Minibinder substitutions against a DUF4019 domain-containing protein

The target is a DUF4019 domain-containing protein from Gammaproteobacteria.

Target sequence: MQKLFAIVAAAALFGGCDFQSVDIDQPVAVADKFYGALKNGDGKTALAQFSPAFKAKETEWPRLLENMQRTYGPVTSVTLQNSSLASNGEDPCYLLTYAVQRRSLASTETLFLCARANVPPWLISGHSLTRADNHQSIAGGMLPSEIGVHVP

Starting binder, the first reference: MITLEEIIKALADASDNSVLFSVNITKEELKKLISELRKRGYKVYQLEFFPDEDEDEIEAYLRVYKKEE

Here is the predicted structure of the unmutated complex.
Amino acid sequence: MQKLFAIVAAAALFGGCDFQSVDIDQPVAVADKFYGALKNGDGKTALAQFSPAFKAKETEWPRLLENMQRTYGPVTSVTLQNSSLASNGEDPCYLLTYAVQRRSLASTETLFLCARANVPPWLISGHSLTRADNHQSIAGGMLPSEIGVHVP
Amino acid sequence: MITLEEIIKALADASDNSVLFSVNITKEELKKLISELRKRGYKVYQLEFFPDEDEDEIEAYLRVYKKEE
């Protein structure tokens, strides 16, 4: 089986708009840190990846993430399925779609990550989760479909 | 337990397009609550948690969106 880390990232870009040399490696690294923290039960590090605006708006999200881990176990694997470059009006953003496995639950999750003027830090501005088994879905923060942002 | 009227008031008072509610509720009451919200034209999403077999109430998260104009 081929190790497709870099190829998967390039293939995902073919599924989205072709933008100016925006570095997808940084938002992917933030997502990896987020899910890595969830794998390790490190809620503090996981929450640190969210923007201040997200944390101010979504005061229940920390407990939601804790409940996911308590009920369904820690994240055990993640696979990037798709990426799309977008904008929240002025800043570049990425919408990343992951297949996420917890010990007893499979889900599809999206992360909407943005950086002011394409300068680190990239931070999670939106997060959604859809359960694979019953299609229940919940979203928090800023997501393209909720704020009128067009994602091609 | 949160009521239909409380949800509608919180949503009307919110500055954002939606509000997230955390509730402990029976499955039957949750189904009725969501159905009534949808009959009134609200878009509603849910995530349910079933931590204990012997509990009548479940923990659920509801995201309720303001009506489109």
């Amino acid at each position: 089986m081929q190790k497709l880390f870099a190829i998967v990232a390039a293939a995902a870009l073919f599924g989205g708009c072709d933008f100016q040399s925006v570095d997808i490696d940084q938002p992917v690294a933030v997502a990896d840190k987020f899910y890595g923290a969830l794998k390790n039960g490190d809620g503090k590090t996981a929450l640190a990846q969210f923007s201040p605006a997200f944390k101010a708006k979504e005061t229940e999200w920390p407990r939601l993430l804790e409940n996911m881990q308590r009920t369904y176990g820690p994240v055990t694997s993640v696979t990037l399925q798709n990426s799309s470059l977008a904008s929240n009006g002025e800043d570049p953003c990425y919408l990343l779609t992951y297949a996420v496995q917890r010990r007893s639950l499979a889900s599809t999750e999206t992360l909407f990550l943005c950086a002011r003027a394409n300068v680190p830090p990239w931070l999670i501005s939106g997060h959604s989760l859809t359960r694979a088994d019953n299609h229940q879905s919940i979203a928090g923060g800023m997501l393209p479909s909720e704020i009128g942002v067009h994602v091609p | 337990m949160i009521t239909l009227e409380e949800i509608i008031k919180a949503l009307a008072d919110a500055s954002d397009n939606s509000v997230l509610f955390s509730v402990n509720i029976t499955k039957e009451e949750l189904k009725k609550l969501i159905s009534e919200l949808r009959k009134r034209g609200y878009k509603v999403y849910q995530l349910e948690f079933f931590p204990d077999e012997d509990e009548d109430e479940i923990e659920a998260y509801l995201r309720v969106y303001k009506k489109e104009e």

All structures and changes in binding described here are computed predictions, not measurements.

1. Here is the prediction for E48K: binding is sharply down. In the reference, binder Glu48 on the second strand makes backbone hydrogen bonds with target Tyr72, Arg131 and Gln136. Lysine only grazes Gln136, the binder shifts, and its Gln46 loses a backbone pairing with target Ser137. A positive charge may be unwelcome so near Arg131.

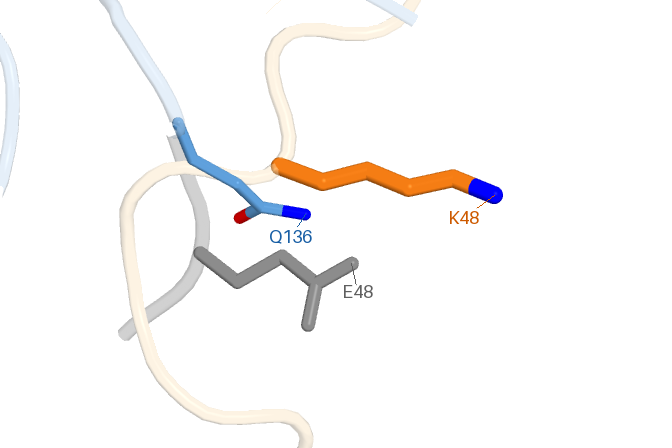
E48K beside target Gln136, with the old side chain in gray, the new one in orange and the target in blue. Dashes in these pictures mark polar contacts in a single prediction; the discussion ignores those that don't recur across predictions.

2. Given D16Y+Y45P, the model expects essentially unaltered binding. Both sites lie in binder loops. Tyr16 rests against target Lys57, as the aspartate does, while Pro45 gives up a faint contact with target Ser137 and Ile138. The binder moves, detaching its Gln46 from target Gln136 and Ser137 but bringing its Phe50 onto target Leu64 and Tyr72. The gains and losses may cancel.

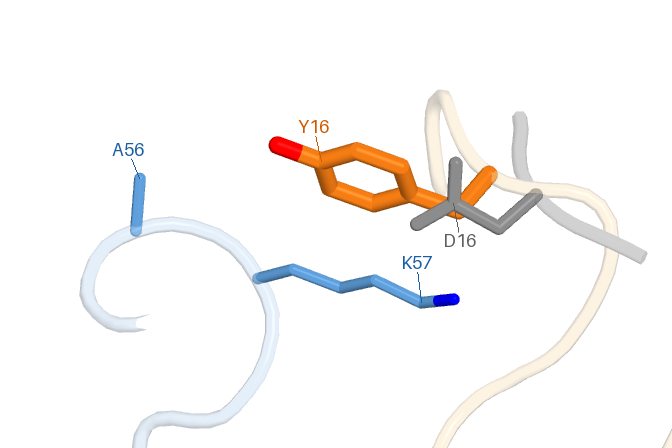
D16Y with target Ala56 and Lys57.

3. Under Y45P+Q46G+L47K+Y65F, predicted affinity goes down. The reference loop pairs Gln46 with the backbone of target Ser137 and sets Leu47 against target Leu129, Arg131 and Ile138. The new loop only skims this surface, and the binder shifts. On its third strand, Phe65 trades a hydrogen bond to target Glu146 for contact with target Leu143. The loosened loop is a plausible cause, though no substitution is isolated.

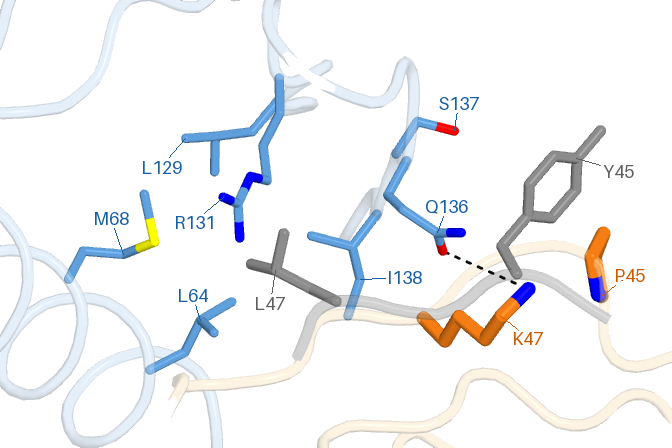
L47K and Y45P near target Leu129, Arg131, Ser137 and Ile138.

4. The computed call for F49L is that binding is flat. Binder Phe49, on the second strand, lies across Asn67, Met68, Thr71 and Tyr72 of a target helix. Leucine reaches only Asn67 and Tyr72, and binder Tyr61 loses its hydrogen bond to the backbone of target Leu64. A smaller hydrophobic side chain seems adequate, but the reference stays unchanged.

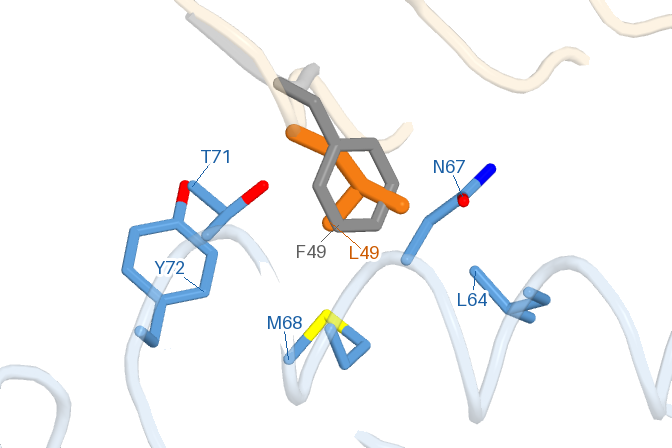
F49L against target Asn67, Met68, Thr71 and Tyr72.

5. Given Q46A+F49Q, binding is expected to be greatly diminished. Binder Ala46 loses the backbone pairing with target Ser137 and hardly reaches target Gln136. Binder Gln49 keeps only Asn67 from the target patch that phenylalanine covers. Weakening both sites together may be what hurts, but their shares cannot be separated.

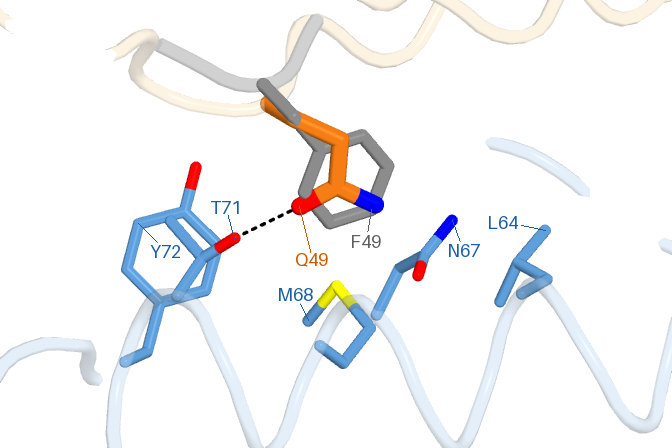
F49Q with target Asn67, Met68, Thr71 and Tyr72.

6. Under D16E+N17Q+L20I+R63S, modelled affinity drops. Contacts at binder loop positions 16 and 17 are unchanged, and Ile20 on the first strand keeps target Trp61 and Ile138 while adding Glu60. On the third strand, binder Arg63 forms a salt bridge with target Glu58 and a hydrogen bond to the backbone of target Ala139. The much shorter serine makes neither and leans on Ile138, which is the most evident explanation, although an unproven one.

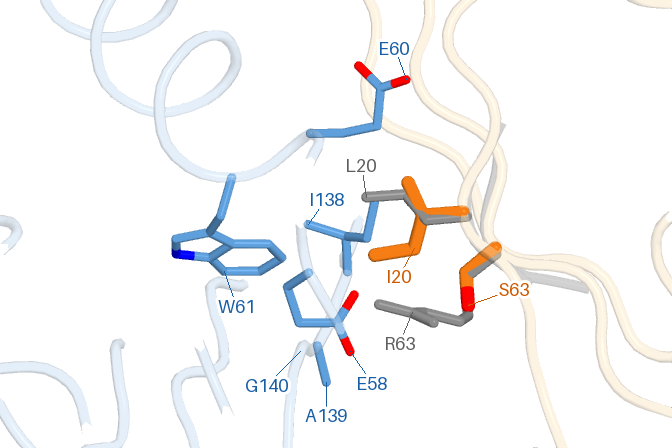
L20I and R63S among target Glu58, Glu60, Trp61, Ile138 and Ala139.

7. For N17K+E48N, the prediction is that binding is about level. Binder position 17 has no lasting target contact in either form. Binder Asn48 retains a backbone hydrogen bond with target Gln136, but not with Tyr72 or Arg131. Binder Ser22 gains contact with target Glu60, while binder Gln46 loses its pairing with target Ser137. A negative charge at 48 appears dispensable in this arrangement.

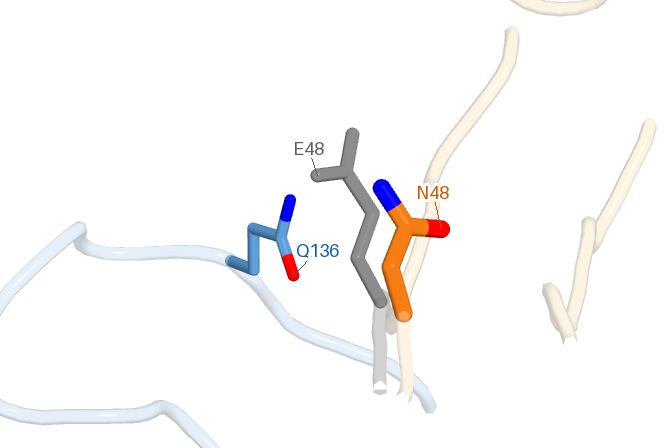
E48N beside target Gln136.

8. Given L62H, the model expects severely diminished binding. Binder Leu62, on the third strand, only brushes target Ile138, yet the candidate cannot be placed reliably on the target. Interface contacts do not explain this. The leucine may support the binder's own hydrophobic core, where a polar histidine would fit poorly.

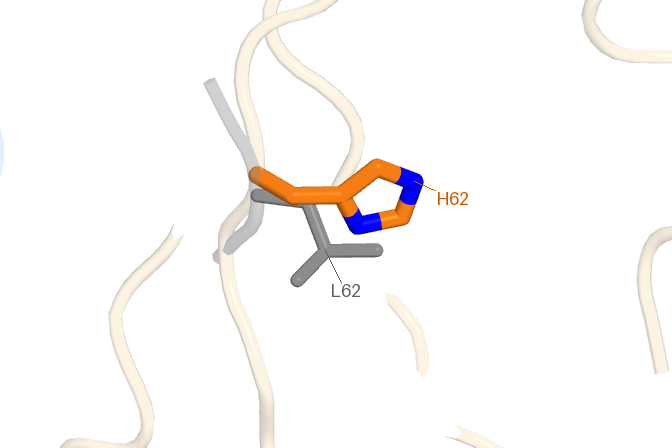
L62H, with no target residue close enough to be drawn.

9. Under D16Y alone, predicted affinity goes up, and this candidate becomes the reference. The binder loop residue meets target Lys57 before and after, and binder Gln46 loses its pairing with target Ser137, so the contacts show no obvious gain. An aromatic ring may cover the lysine's aliphatic stem better than aspartate does. The result suggests that Y45P masks this benefit in candidate 2.

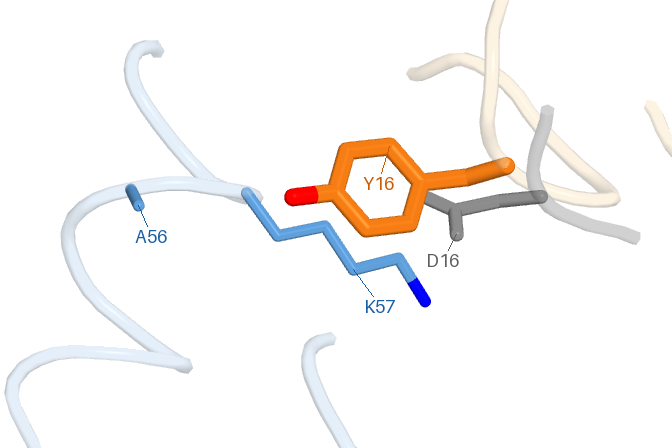
D16Y next to target Ala56 and Lys57.

10. Here is the computed call for E48Y+Y61T: binding is far down. In the reference, binder Tyr61 on the third strand lies against target Leu64 and hydrogen-bonds to its backbone and to target Asn67. Binder Glu48 engages target Tyr72, Arg131 and Gln136. The candidate has no dependable bound arrangement. Threonine may be too short to reach the helix, or tyrosine too bulky at 48.

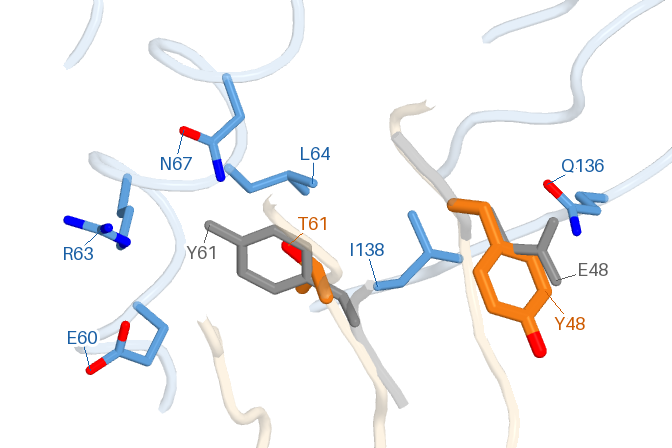
E48Y and Y61T with target Leu64, Asn67, Gln136 and Ile138.

11. Given L47F+E48G+F49I+Y61Q, expected binding is much diminished. Binder Phe47 spreads over a broader patch that now includes target Leu64 and Met68. Next to it, however, Gly48 loses the backbone hydrogen bonds and Ile49 leaves the target helix, while binder Gln61 touches Leu64 without tyrosine's hydrogen bonds. Wider packing at one position apparently cannot offset these losses, and glycine may also loosen the strand.

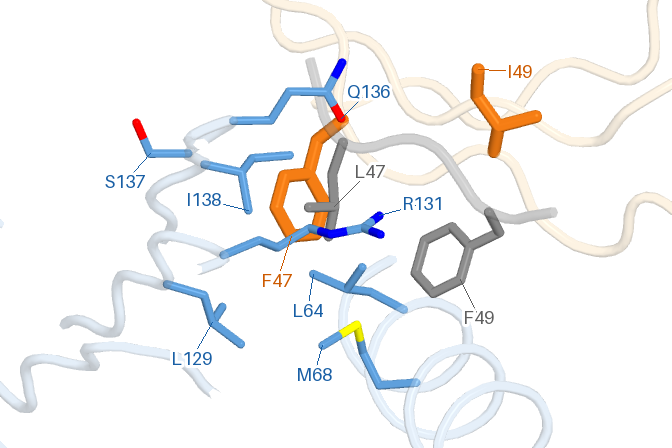
L47F and F49I near target Leu64, Met68, Leu129, Arg131 and Ile138.

12. Under N17I+L20E+Q46N+R63P, computed affinity falls steeply. The model finds no convincing placement, so any explanation rests on the reference. Glutamate puts a charge where binder Leu20 meets the hydrophobic Trp61 and Ile138 of the target. Proline removes binder Arg63, the partner of target Glu58 and Ala139, and lacks the backbone amide hydrogen used in strand pairing. Either could be responsible.

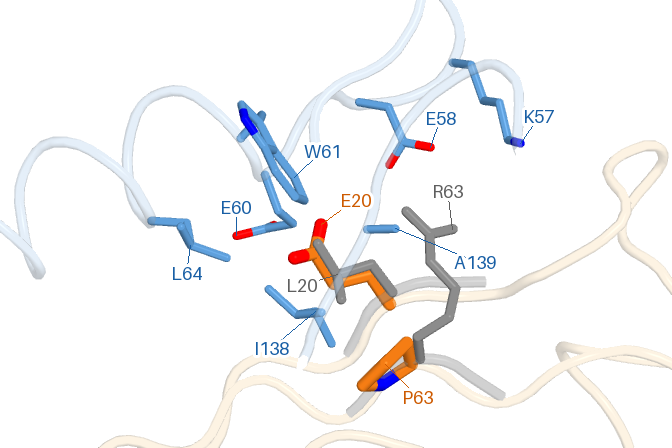
L20E and R63P, laid onto the reference pose, with target Glu58, Trp61, Ile138 and Ala139.

13. The prediction for L47I+F49Q+E59D+Y61F is that binding is up, and all four substitutions join D16Y in the reference. The binder settles differently, with its Ile47 and Gln49 making no lasting target contact. On its third strand, Asp59 keeps glutamate's salt bridge to target Arg63 and adds another to target Arg70. Binder Phe61, lacking a hydroxyl, lies against target Arg63, Leu64 and Asn67, and binder Ser22 hydrogen-bonds to target Glu60. The gain belongs to the set, and the new seating may explain why Gln49 is tolerated here.

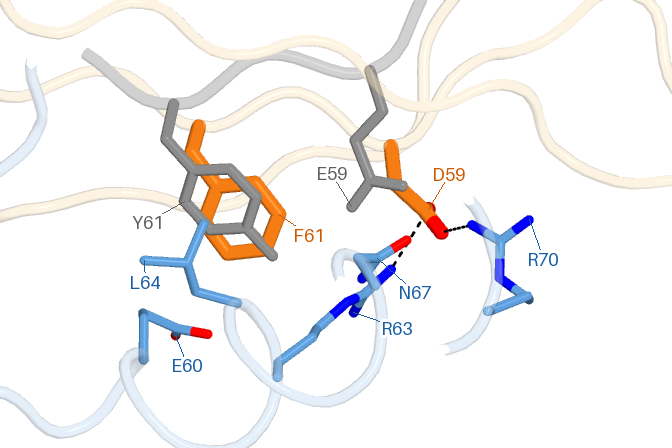
Y61F and E59D facing target Arg63, Leu64, Asn67 and Arg70.

14. Given F61D+Y65R, the model expects strongly diminished binding and offers no trustworthy complex. Binder Tyr65 has no persistent target contact in this reference, whereas binder Phe61 covers target Arg63, Leu64 and Asn67. A small charged residue facing Leu64 is therefore the likelier problem, although the new arginine could contribute.

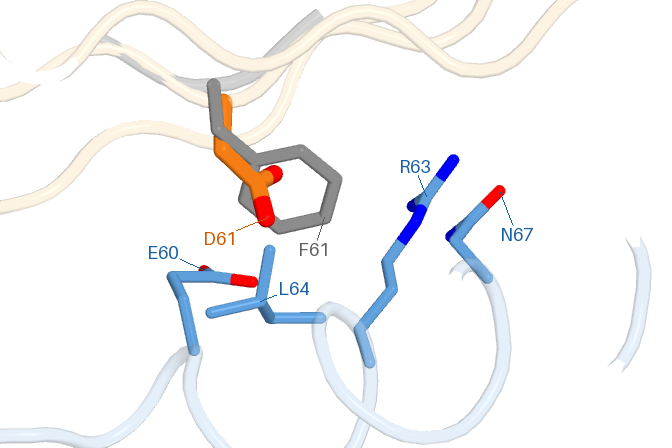
F61D, laid onto the reference pose, with target Glu60, Arg63, Leu64 and Asn67.

15. Under P51T, predicted affinity goes down sharply. Binder Pro51, on the second strand, sits against target Thr71 and makes a backbone hydrogen bond with target Arg70. Threonine keeps neither contact, and binder Asp59 also loses its salt bridge to Arg70. Proline's rigid ring probably holds the backbone in a shape that suits this part of the helix.

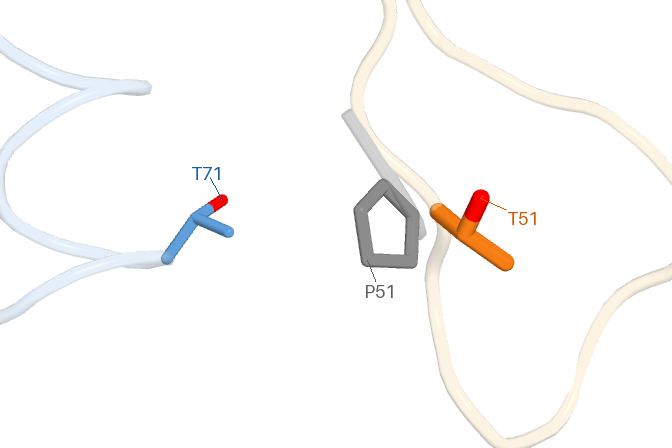
P51T beside target Thr71.

16. For L20I+E48Q+E53D+F61T, the modelled call is that binding is far down, with no reliable placement. Binder loop position 53 has no lasting contact in the reference, and Ile20 keeps its packing in candidate 6. Binder Gln48, however, cannot form the salt bridge that Glu48 now makes with target Arg131, and Thr61 removes the ring from target Leu64. These are the more plausible causes, though neither is tested alone.

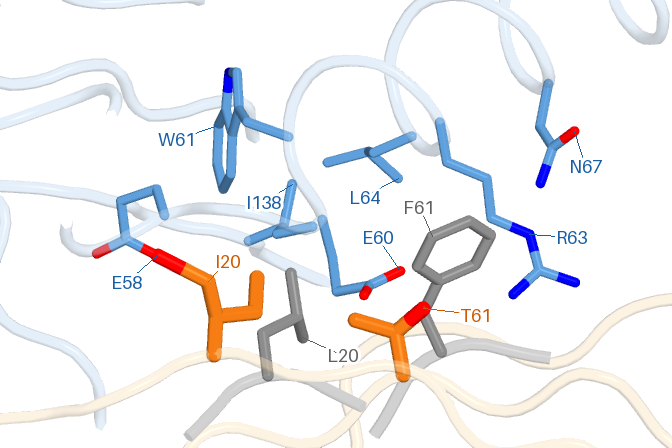
L20I and F61T among target Glu60, Trp61, Arg63, Leu64, Asn67 and Ile138.

17. Given S22A+D52L, the model expects improved binding, and the candidate becomes the reference. On the binder's first strand, Ala22 gives up serine's hydrogen bond to target Glu60 but nestles against both Glu60 and target Arg63. Binder loop position 52 only grazes target Arg70 either way. New hydrogen bonds link binder Asn24 to target Arg63 and binder Asp59 to target Asn67, although the bridge from Asp59 to Arg70 is lost. A closer fit around target Arg63 may account for the gain, which cannot be assigned to either substitution.

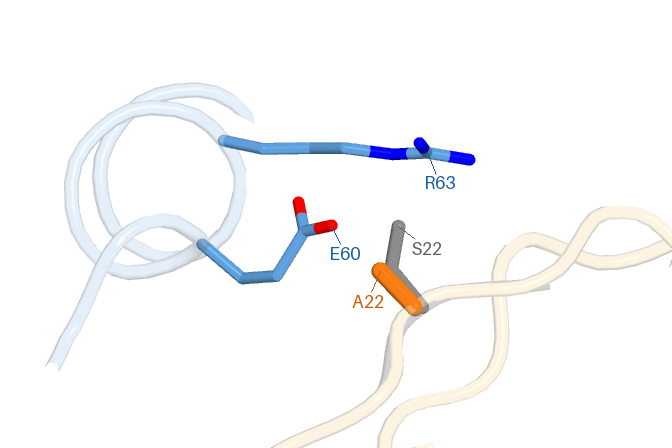
S22A with target Glu60 and Arg63.

The best design overall carries D16Y+S22A+L47I+F49Q+D52L+E59D+Y61F. Its interface is modelled with confidence, and it is predicted to bind far better than the starting binder.

Final sequence: MITLEEIIKALADASYNSVLFAVNITKEELKKLISELRKRGYKVYQIEQFPLEDEDEIDAFLRVYKKEE

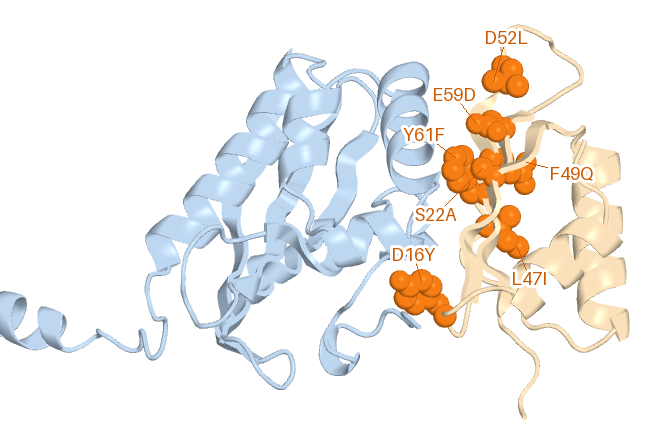
The whole final complex, with the target in pale blue, the binder in pale orange and side chains that differ from the start as orange spheres.

The predictions favor a binder that covers the target's helical face with nonpolar side chains. Binder Phe50 lies across target Leu64, Asn67, Met68, Thr71 and Tyr72, with proline at 51 meeting target Arg70 and Thr71. They also favor an aromatic ring at binder position 61 against target Leu64, an aliphatic residue at 20 against target Trp61 and Ile138, and tyrosine at 16 against target Lys57. A small residue at 22 fits beside target Glu60 and Arg63. Of these choices, only Tyr16 and Pro51 are supported by single substitutions.

Around this packing, the favored design supplies complementary charges: binder Asp59 for target Arg63, binder Glu48 for target Arg131, and binder Arg63 for target Glu58. Binder Asn24 and Gln46 add hydrogen bonds to target Arg63 and the backbone of target Ala139, respectively.

In the binder, the predictions argue against lysine at 48, threonine at 51 and histidine at 62. On the weaker evidence of combined substitutions, they also disfavor a charge at 20, a nonaromatic polar residue at 61 and the loss of arginine at 63. What positions 47 and 49 need appears to depend on how the binder sits, so they are best judged together with 59 and 61.